Designing a minibinder against a Gp49-like protein

The target is a bacterial phage-derived Gp49-like protein.

Target sequence: MGFIRYFPDDNSSSSNRLKKLIEEEFKNKNKKLFKRLEVELAKMDLIGADYIFSVLEEERGFNNKKKKIVVLESNFYELRVPKQSKEGVFRVYFTIFPDNKKIMILDAEYKTEKEPKRLEPARNKLKRLKKEAGWNE

Starting binder sequence: MKFSEEEFEEMAEKFFEYFKKNGGPGSVIVRYKFIEDAVHRYAKENGIDEDVTDDLMLKLLRLLKEYV

Here is the predicted structure of the unmutated complex.
């Protein structure tokens, strides 16, 4: 049992396209960084939202370039692997379930340019999730 | 530095036993941070590169997930 869920959260996790993208395609983008991403995702899956809260507390007062987890908006977060790199960065966009335990992965990308391409899609998925699941921010 | 598969498994087992011994009924995150610090300290002291350290961490996280 783990705390990670992948958008959309249906009963067919083995067919989830976002999960497959992360698990199967990202390793081909950068093997070393993907292994680090796997470690972070495994921590999130094992510990759940408490891991996120712990990292946010440890990084309080850091400038954003040094943060592993950035708060984008209320209950909207970005995991960075690594924190800062010119060669490429995995970015995972996620939100925390109302139970304050489970984590919903909204979208992800391997970013090699300065402009993120999956941030706005992740934001739109969060808006949809809030409407459909009755989350209150 | 590289390890044989057998040496790697022995090292992972030692860290997992360390976690079980020191974990008690406390929160998973406190127990995990303790083991994470121990792994990184061991890697630094023994010149273990980051790739091998990440493999060890993944192995331990999988074991911990099945344990708890």
């Amino acid at each position: 049992m783990g705390f990670i869920r992948y958008f959309p959260d249906d009963n067919s996790s083995s067919s989830n396209r976002l999960k497959k993208l992360i698990e199967e395609e990202f390793k081909n983008k950068n093997k070393k960084l993907f292994k680090r991403l796997e470690v972070e995702l495994a921590k999130m899956d094992l510990i759940g939202a408490d891991y996120i809260f712990s990292v946010l507390e440890e990084e309080r007062g850091f400038n954003n370039k040094k943060k592993k987890i950035v708060v984008l908006e209320s209950n909207f977060y970005e995991l960075r692997v690594p924190k800062q790199s010119k060669e490429g960065v995995f970015r995972v966009y996620f939100t925390i379930f109302p139970d304050n335990k489970k984590i919903m992965i909204l979208d992800a990308e391997y970013k090699t340019e300065k402009e993120p391409k999956r941030l706005e899609p992740a934001r739109n998925k969060l808006k949809r999730l809030k409407k459909e699941a009755g989350w209150n921010e | 530095m590289k390890f044989s598969e057998e040496e790697f498994e022995e090292m992972a087992e030692k860290f997992f036993e360390y976690f079980k011994k020191n974990g008690g009924p406390g929160s998973v995150i406190v127990r995990y941070k303790f083991i994470e610090d121990a792994v990184h300290r061991y890697a630094k002291e023994n010149g273990i590169d980051e790739d091998v350290t990440d493999d060890l961490m993944l192995k331990l996280l999988r074991l911990l997930k099945e344990y708890v």

All structures and binding outcomes here are computer predictions, not measurements.

Does Leu61→Met + Lys65→Ile improve the starting binder's affinity? No, predicted affinity drops sharply, and no reliable pose emerges. In the starting design, our reference, Leu61 on the third helix rests against the target's Val39, Ala42 and Lys43, while Lys65 forms a salt bridge with its Asp45. Isoleucine cannot supply that charge and methionine may fit differently, but the two effects cannot be separated.

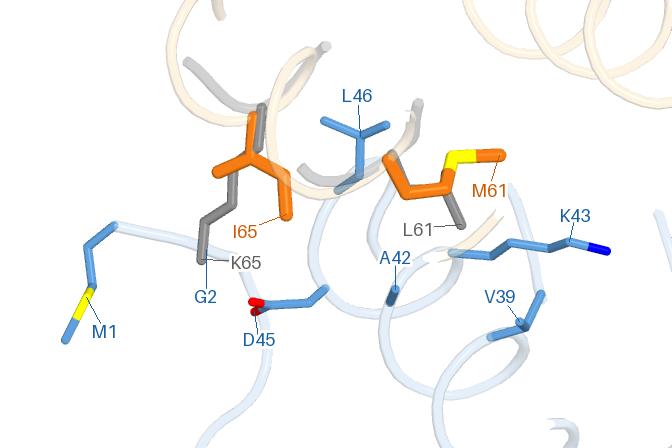
Leu61→Met + Lys65→Ile near target Val39, Ala42, Lys43 and Asp45, with old side chains gray, new ones orange and target residues blue. Throughout, dashed lines are the polar contacts of just the one model drawn; the discussion ignores those that don't recur across predictions.

Does Asp55→Gly + Leu61→Ile cost us anything in binding? No, it gains predicted binding and becomes the reference. Glycine gives up a salt bridge to the target's Lys35, although the binder's Asp51 now lies closer against that lysine. Ile61 shifts to the target's Ala42 and Leu46, and the binder's Tyr32 also reaches Leu46. Better burial of this leucine may outweigh the lost bridge.

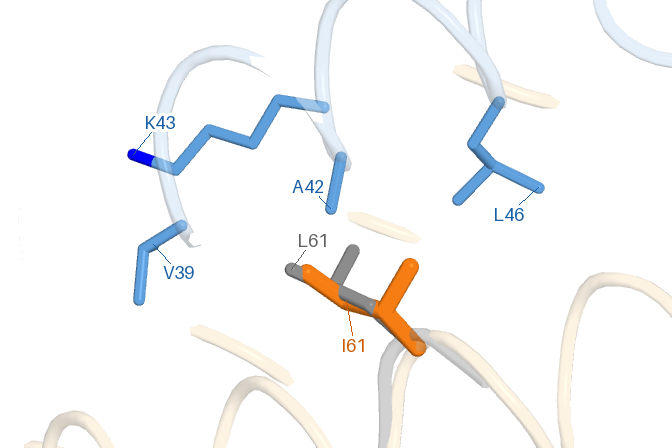
Leu61→Ile with target Val39, Ala42, Lys43 and Leu46.

Is Tyr32→Glu + Ile61→Ala favourable or unfavourable? Strongly unfavourable in the prediction, which finds no dependable pose. Tyr32, on the second helix, covers the target's Lys43, Leu46 and Ile47. Putting a charge against this largely greasy patch while shortening Ile61 probably removes much of the hydrophobic contact.

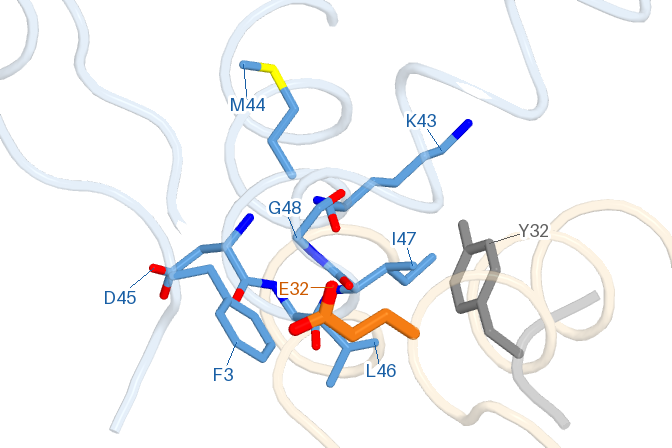
Tyr32→Glu, laid onto the earlier pose, beside target Lys43, Leu46 and Ile47.

Does the Tyr32→Phe + Gly55→Ser mutant lose or gain affinity? Neither, by the prediction, so the reference stays. Phenylalanine covers the same three target residues as tyrosine, suggesting that the hydroxyl is dispensable. Ser55 adds a hydrogen bond to the target's Lys35 without evident benefit.

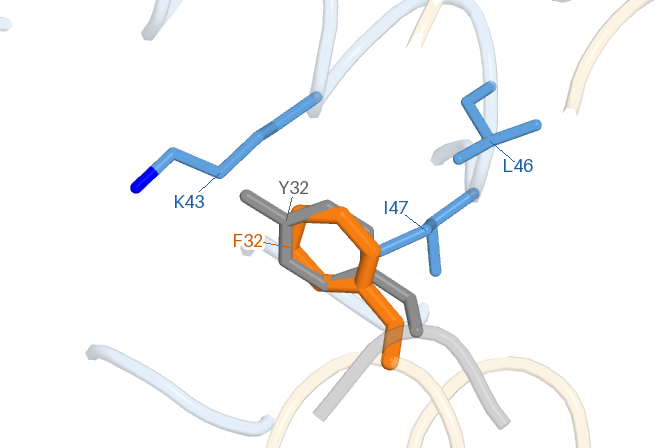
Tyr32→Phe with target Lys43, Leu46 and Ile47.

Does Val28→Leu + Tyr32→Met + Leu58→Met favour or disfavour binding? It is predicted to do neither, and we leave it behind. Leu28 touches the target's Ile47 as well as Leu46, and Met58 adds Ala42 to its Glu38 and Val39 contacts. However, binder positions 32 and 61 both lose touch with Leu46. These hydrophobic swaps seem to redistribute the packing without improving it.

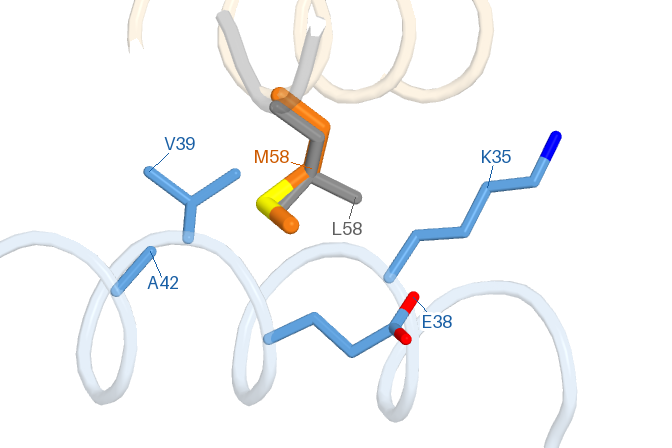
Leu58→Met with target Glu38, Val39 and Ala42.

What does Glu36→Tyr + Asp54→Tyr + Leu58→Lys do to affinity? It lowers the computed affinity greatly and leaves the pose uncertain. The binder's Glu36 and Asp54 normally pair with the target's Lys43 and Arg36, respectively. Tyrosines cannot make those salt bridges, and Lys58 brings a charge to where leucine lay against the target's Val39. Any of these could hurt.

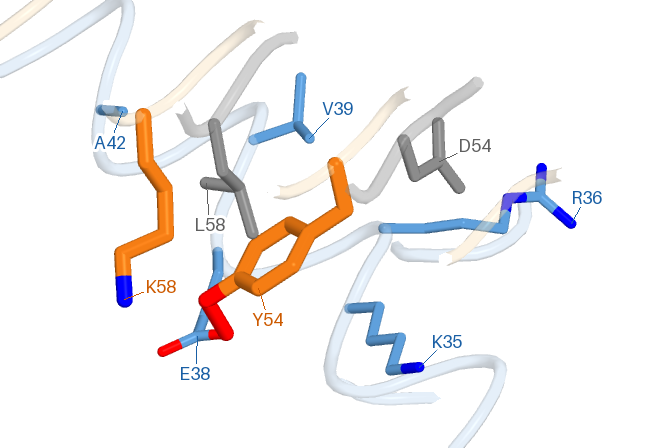
Asp54→Tyr + Leu58→Lys near target Lys35, Arg36, Glu38 and Val39.

Does Ile29→Leu + Tyr32→Phe improve affinity? Yes, predicted affinity improves, and this is the new reference. Where Ile29 touched only the target's Ile47, leucine also reaches its Asp50 and Ser54. Phe32 keeps tyrosine's contacts and appeared earlier in a neutral mutant, so leucine's wider reach is the likelier explanation, though it is not tested alone.

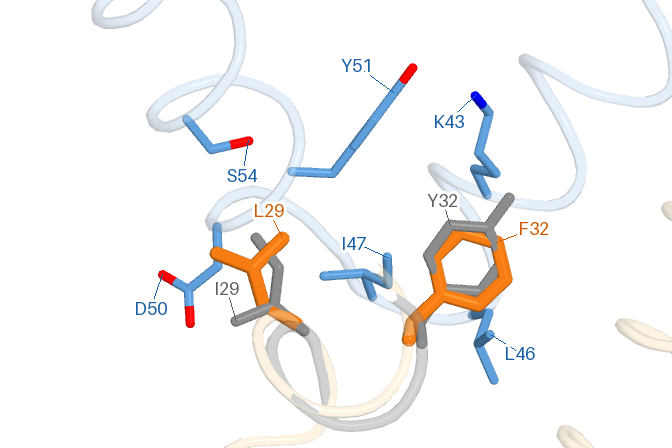
Ile29→Leu + Tyr32→Phe with target Lys43, Leu46, Ile47, Asp50 and Ser54.

Does Asp54→Gln + Met57→Phe cost us anything? Yes, a great deal of predicted binding is lost. Gln54 still lies against the target's Lys35, Arg36 and Val39, but has no charge to pair with Arg36. Phe57 meets Val39 as methionine did, while the binder's Phe32 slips off the target's Ile47. The missing salt bridge and the bulkier ring are both plausible causes.

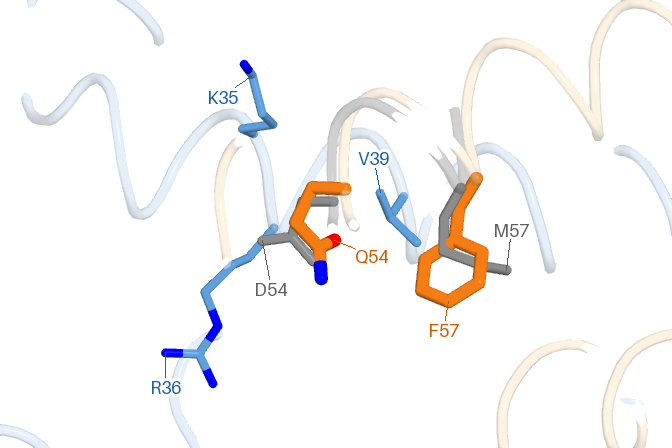
Asp54→Gln + Met57→Phe with target Lys35, Arg36 and Val39.

Is Phe8→Ala + Val28→Thr + Lys65→Arg favourable or unfavourable? The model finds it favourable, and all three substitutions enter the reference. Thr28 settles against the target's Ile47, which valine only grazed. Arg65 keeps the salt bridge to the target's Asp45 but sheds lysine's packing there and on Leu46. Position 8, on the first helix, has no consistent target contact either way. These small shifts do not clearly explain the gain.

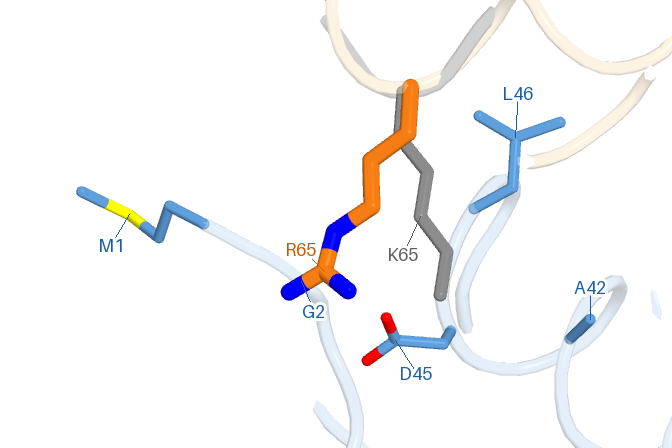
Lys65→Arg with target Ala42, Asp45 and Leu46.

Does the Phe32→Val + Glu50→Gln + Asp51→Glu mutant lose or gain affinity? Neither is predicted, so we keep the reference. Val32 loses the target's Leu46, but the binder's Thr28 picks it up. Gln50 touches the target's Arg36 without the former salt bridge, and Glu51 preserves the bridge to its Lys35. The charge at binder position 50 appears dispensable here, perhaps because Asp54 also serves Arg36.

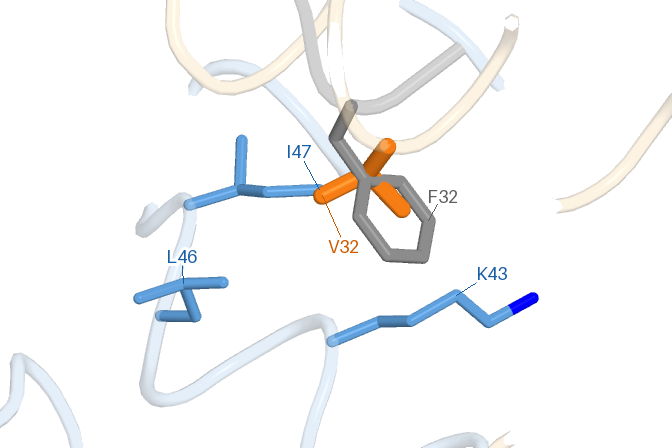
Phe32→Val with target Lys43, Leu46 and Ile47.

Does Glu36→Leu + Asp51→Glu favour or disfavour binding? It disfavours predicted binding. Leu36 only brushes the target and cannot form the bridge to its Lys43. This time Glu51 loses its bridge to the target's Lys35, and binder residues 28, 29 and 32 each give up a contact. Since the previous mutant tolerated Glu51, suspicion falls more on losing Glu36.

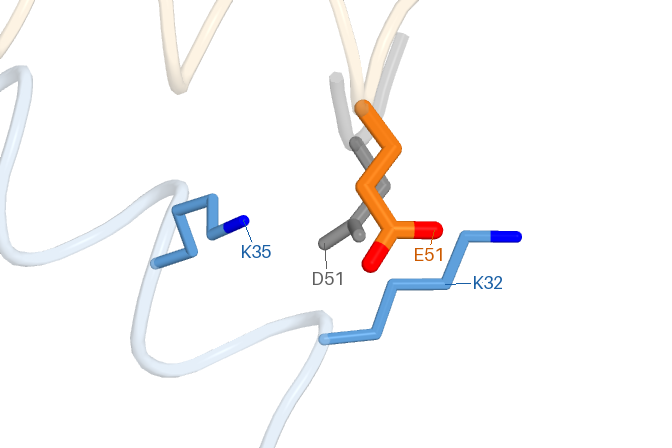
Asp51→Glu with target Lys32 and Lys35.

What does Lys33→Arg + Met57→Gln + Ile61→Met do to affinity? It lowers it sharply in the model. Arg33 preserves the salt bridge to the target's Glu58, and Gln57 still touches its Val39, though with a polar side chain. Met61 trades the target's Leu46 for Lys43, while the binder's Leu64 and Thr28 lose Leu46 and Ile47, respectively. Poorer coverage of the hydrophobic patch is a likely contributor.

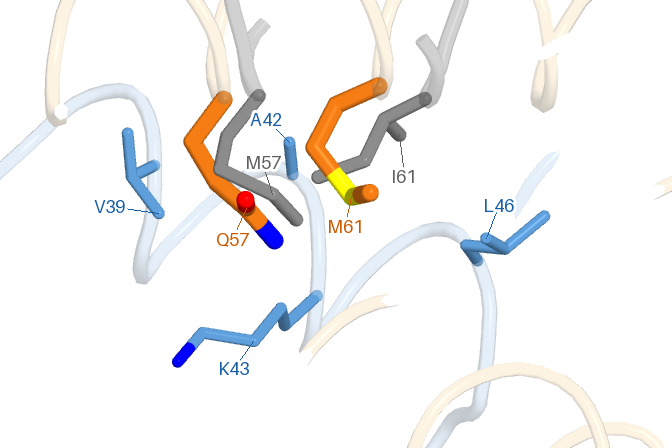
Ile61→Met + Met57→Gln with target Val39, Ala42, Lys43 and Leu46.

Does Phe32→Tyr + Arg65→Leu improve affinity? No, predicted affinity is steady, and the reference stands. Tyrosine keeps the ring's contacts. Leu65 replaces the salt bridge with packing against the target's Asp45 and Leu46, and the binder's Thr28 also gains Leu46. That bridge looks replaceable, so its loss alone may not explain the first mutant's decline.

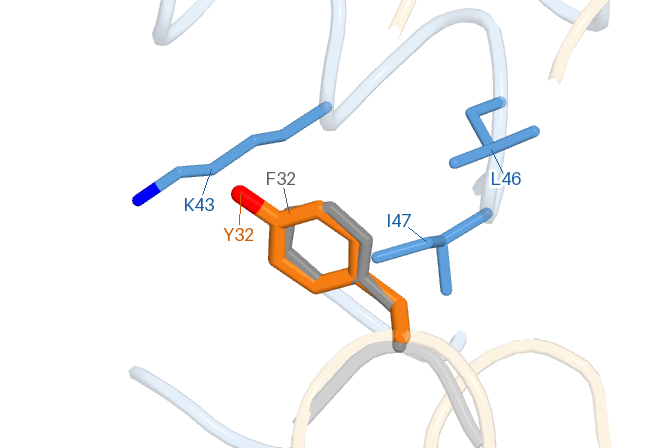
Phe32→Tyr with target Lys43, Leu46 and Ile47.

Does Glu36→Tyr + Glu50→Tyr + Ile61→Glu cost us anything? Yes, predicted binding falls steeply, with no trustworthy pose. The tyrosines remove the acids that paired with the target's Lys43 and Arg36. Glu61 places a charge where isoleucine met the target's nonpolar Ala42 and Leu46, which is probably costly in itself.

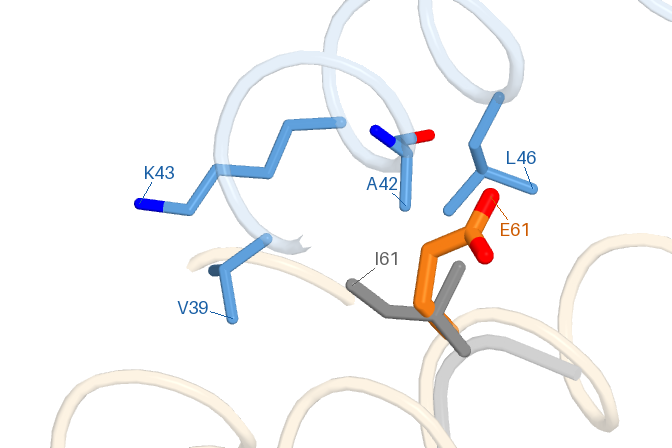
Ile61→Glu, laid onto the earlier pose, near target Ala42 and Leu46.

Is Phe32→Ile + Asp54→Asn + Ile61→Lys favourable or unfavourable? It is computed to be highly unfavourable, and the pose is unresolved. Asn54 lacks the charge that engaged the target's Arg36, and Lys61 puts a charge by its Ala42 and Leu46. These seem likelier causes than Ile32, since valine and methionine were both tolerated at that binder position.

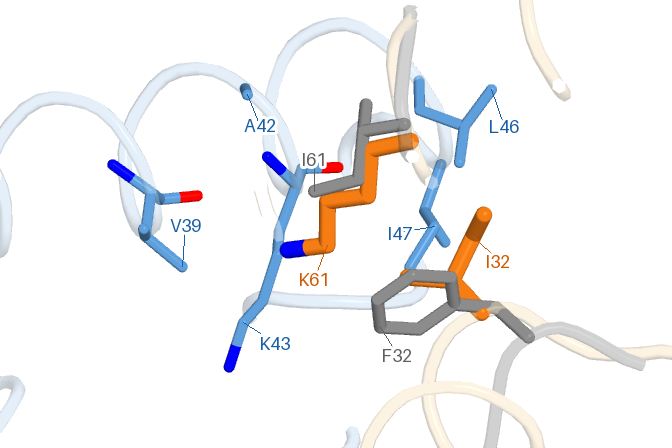
Phe32→Ile + Ile61→Lys, laid onto the earlier pose, near target Ala42, Lys43, Leu46 and Ile47.

Does the Phe32→Pro + Asp51→Ser mutant lose or gain affinity? It loses heavily in the prediction, which cannot place the binder with confidence. Proline removes the ring from the target's Lys43, Leu46 and Ile47 and may distort the binder's second helix. Serine also forfeits the salt bridge to the target's Lys35.

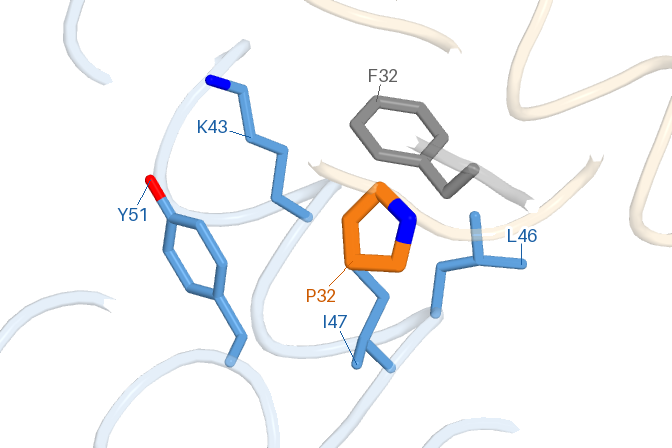
Phe32→Pro, laid onto the earlier pose, near target Lys43, Leu46 and Ile47.

The best design overall carries Phe8→Ala + Val28→Thr + Ile29→Leu + Tyr32→Phe + Asp55→Gly + Leu61→Ile + Lys65→Arg. It is predicted to bind far better than the starting design, with a confidently modelled interface.

Final binder sequence: MKFSEEEAEEMAEKFFEYFKKNGGPGSTLVRFKFIEDAVHRYAKENGIDEDVTDGLMLKLIRLLREYV

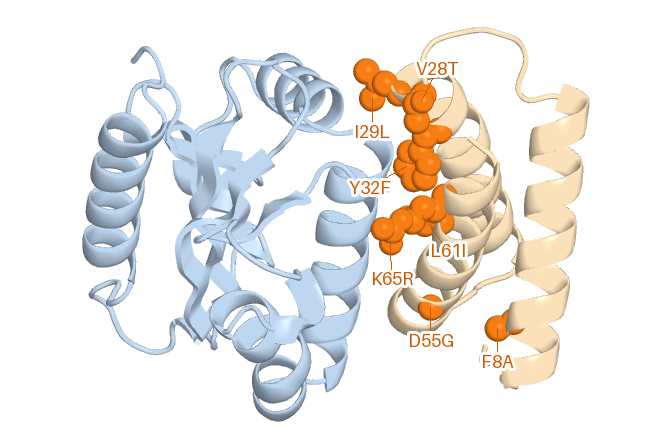
The final complex, with the target pale blue, the binder pale orange and side chains that differ from the start as orange spheres.

So what does this target want? The predictions favour hydrophobic coverage of its Val39, Ala42, Leu46 and Ile47. The binder provides this through Leu29, Phe32, Met57, Leu58, Ile61 and Leu64, with Thr28 alongside. Position 32 accepts phenylalanine, tyrosine, methionine or valine, and position 58 tolerates methionine. Position 61 looks more particular: isoleucine belongs to the best design, and every mutant with methionine, alanine or a charge there fares far worse.

Around that patch, the predictions favour complementary charges: binder Glu36 for target Lys43, Asp51 for Lys35, Asp54 for Arg36 and a basic residue at 33 for Glu58. The salt bridges from binder positions 50, 55 and 65 look more negotiable. The changes to avoid are charges at 32, 58 or 61, proline at 32, replacement of Met57 with phenylalanine or glutamine, and loss of the acids at 36, 51 or 54. Every mutant combines substitutions, so these preferences for single positions remain inferences.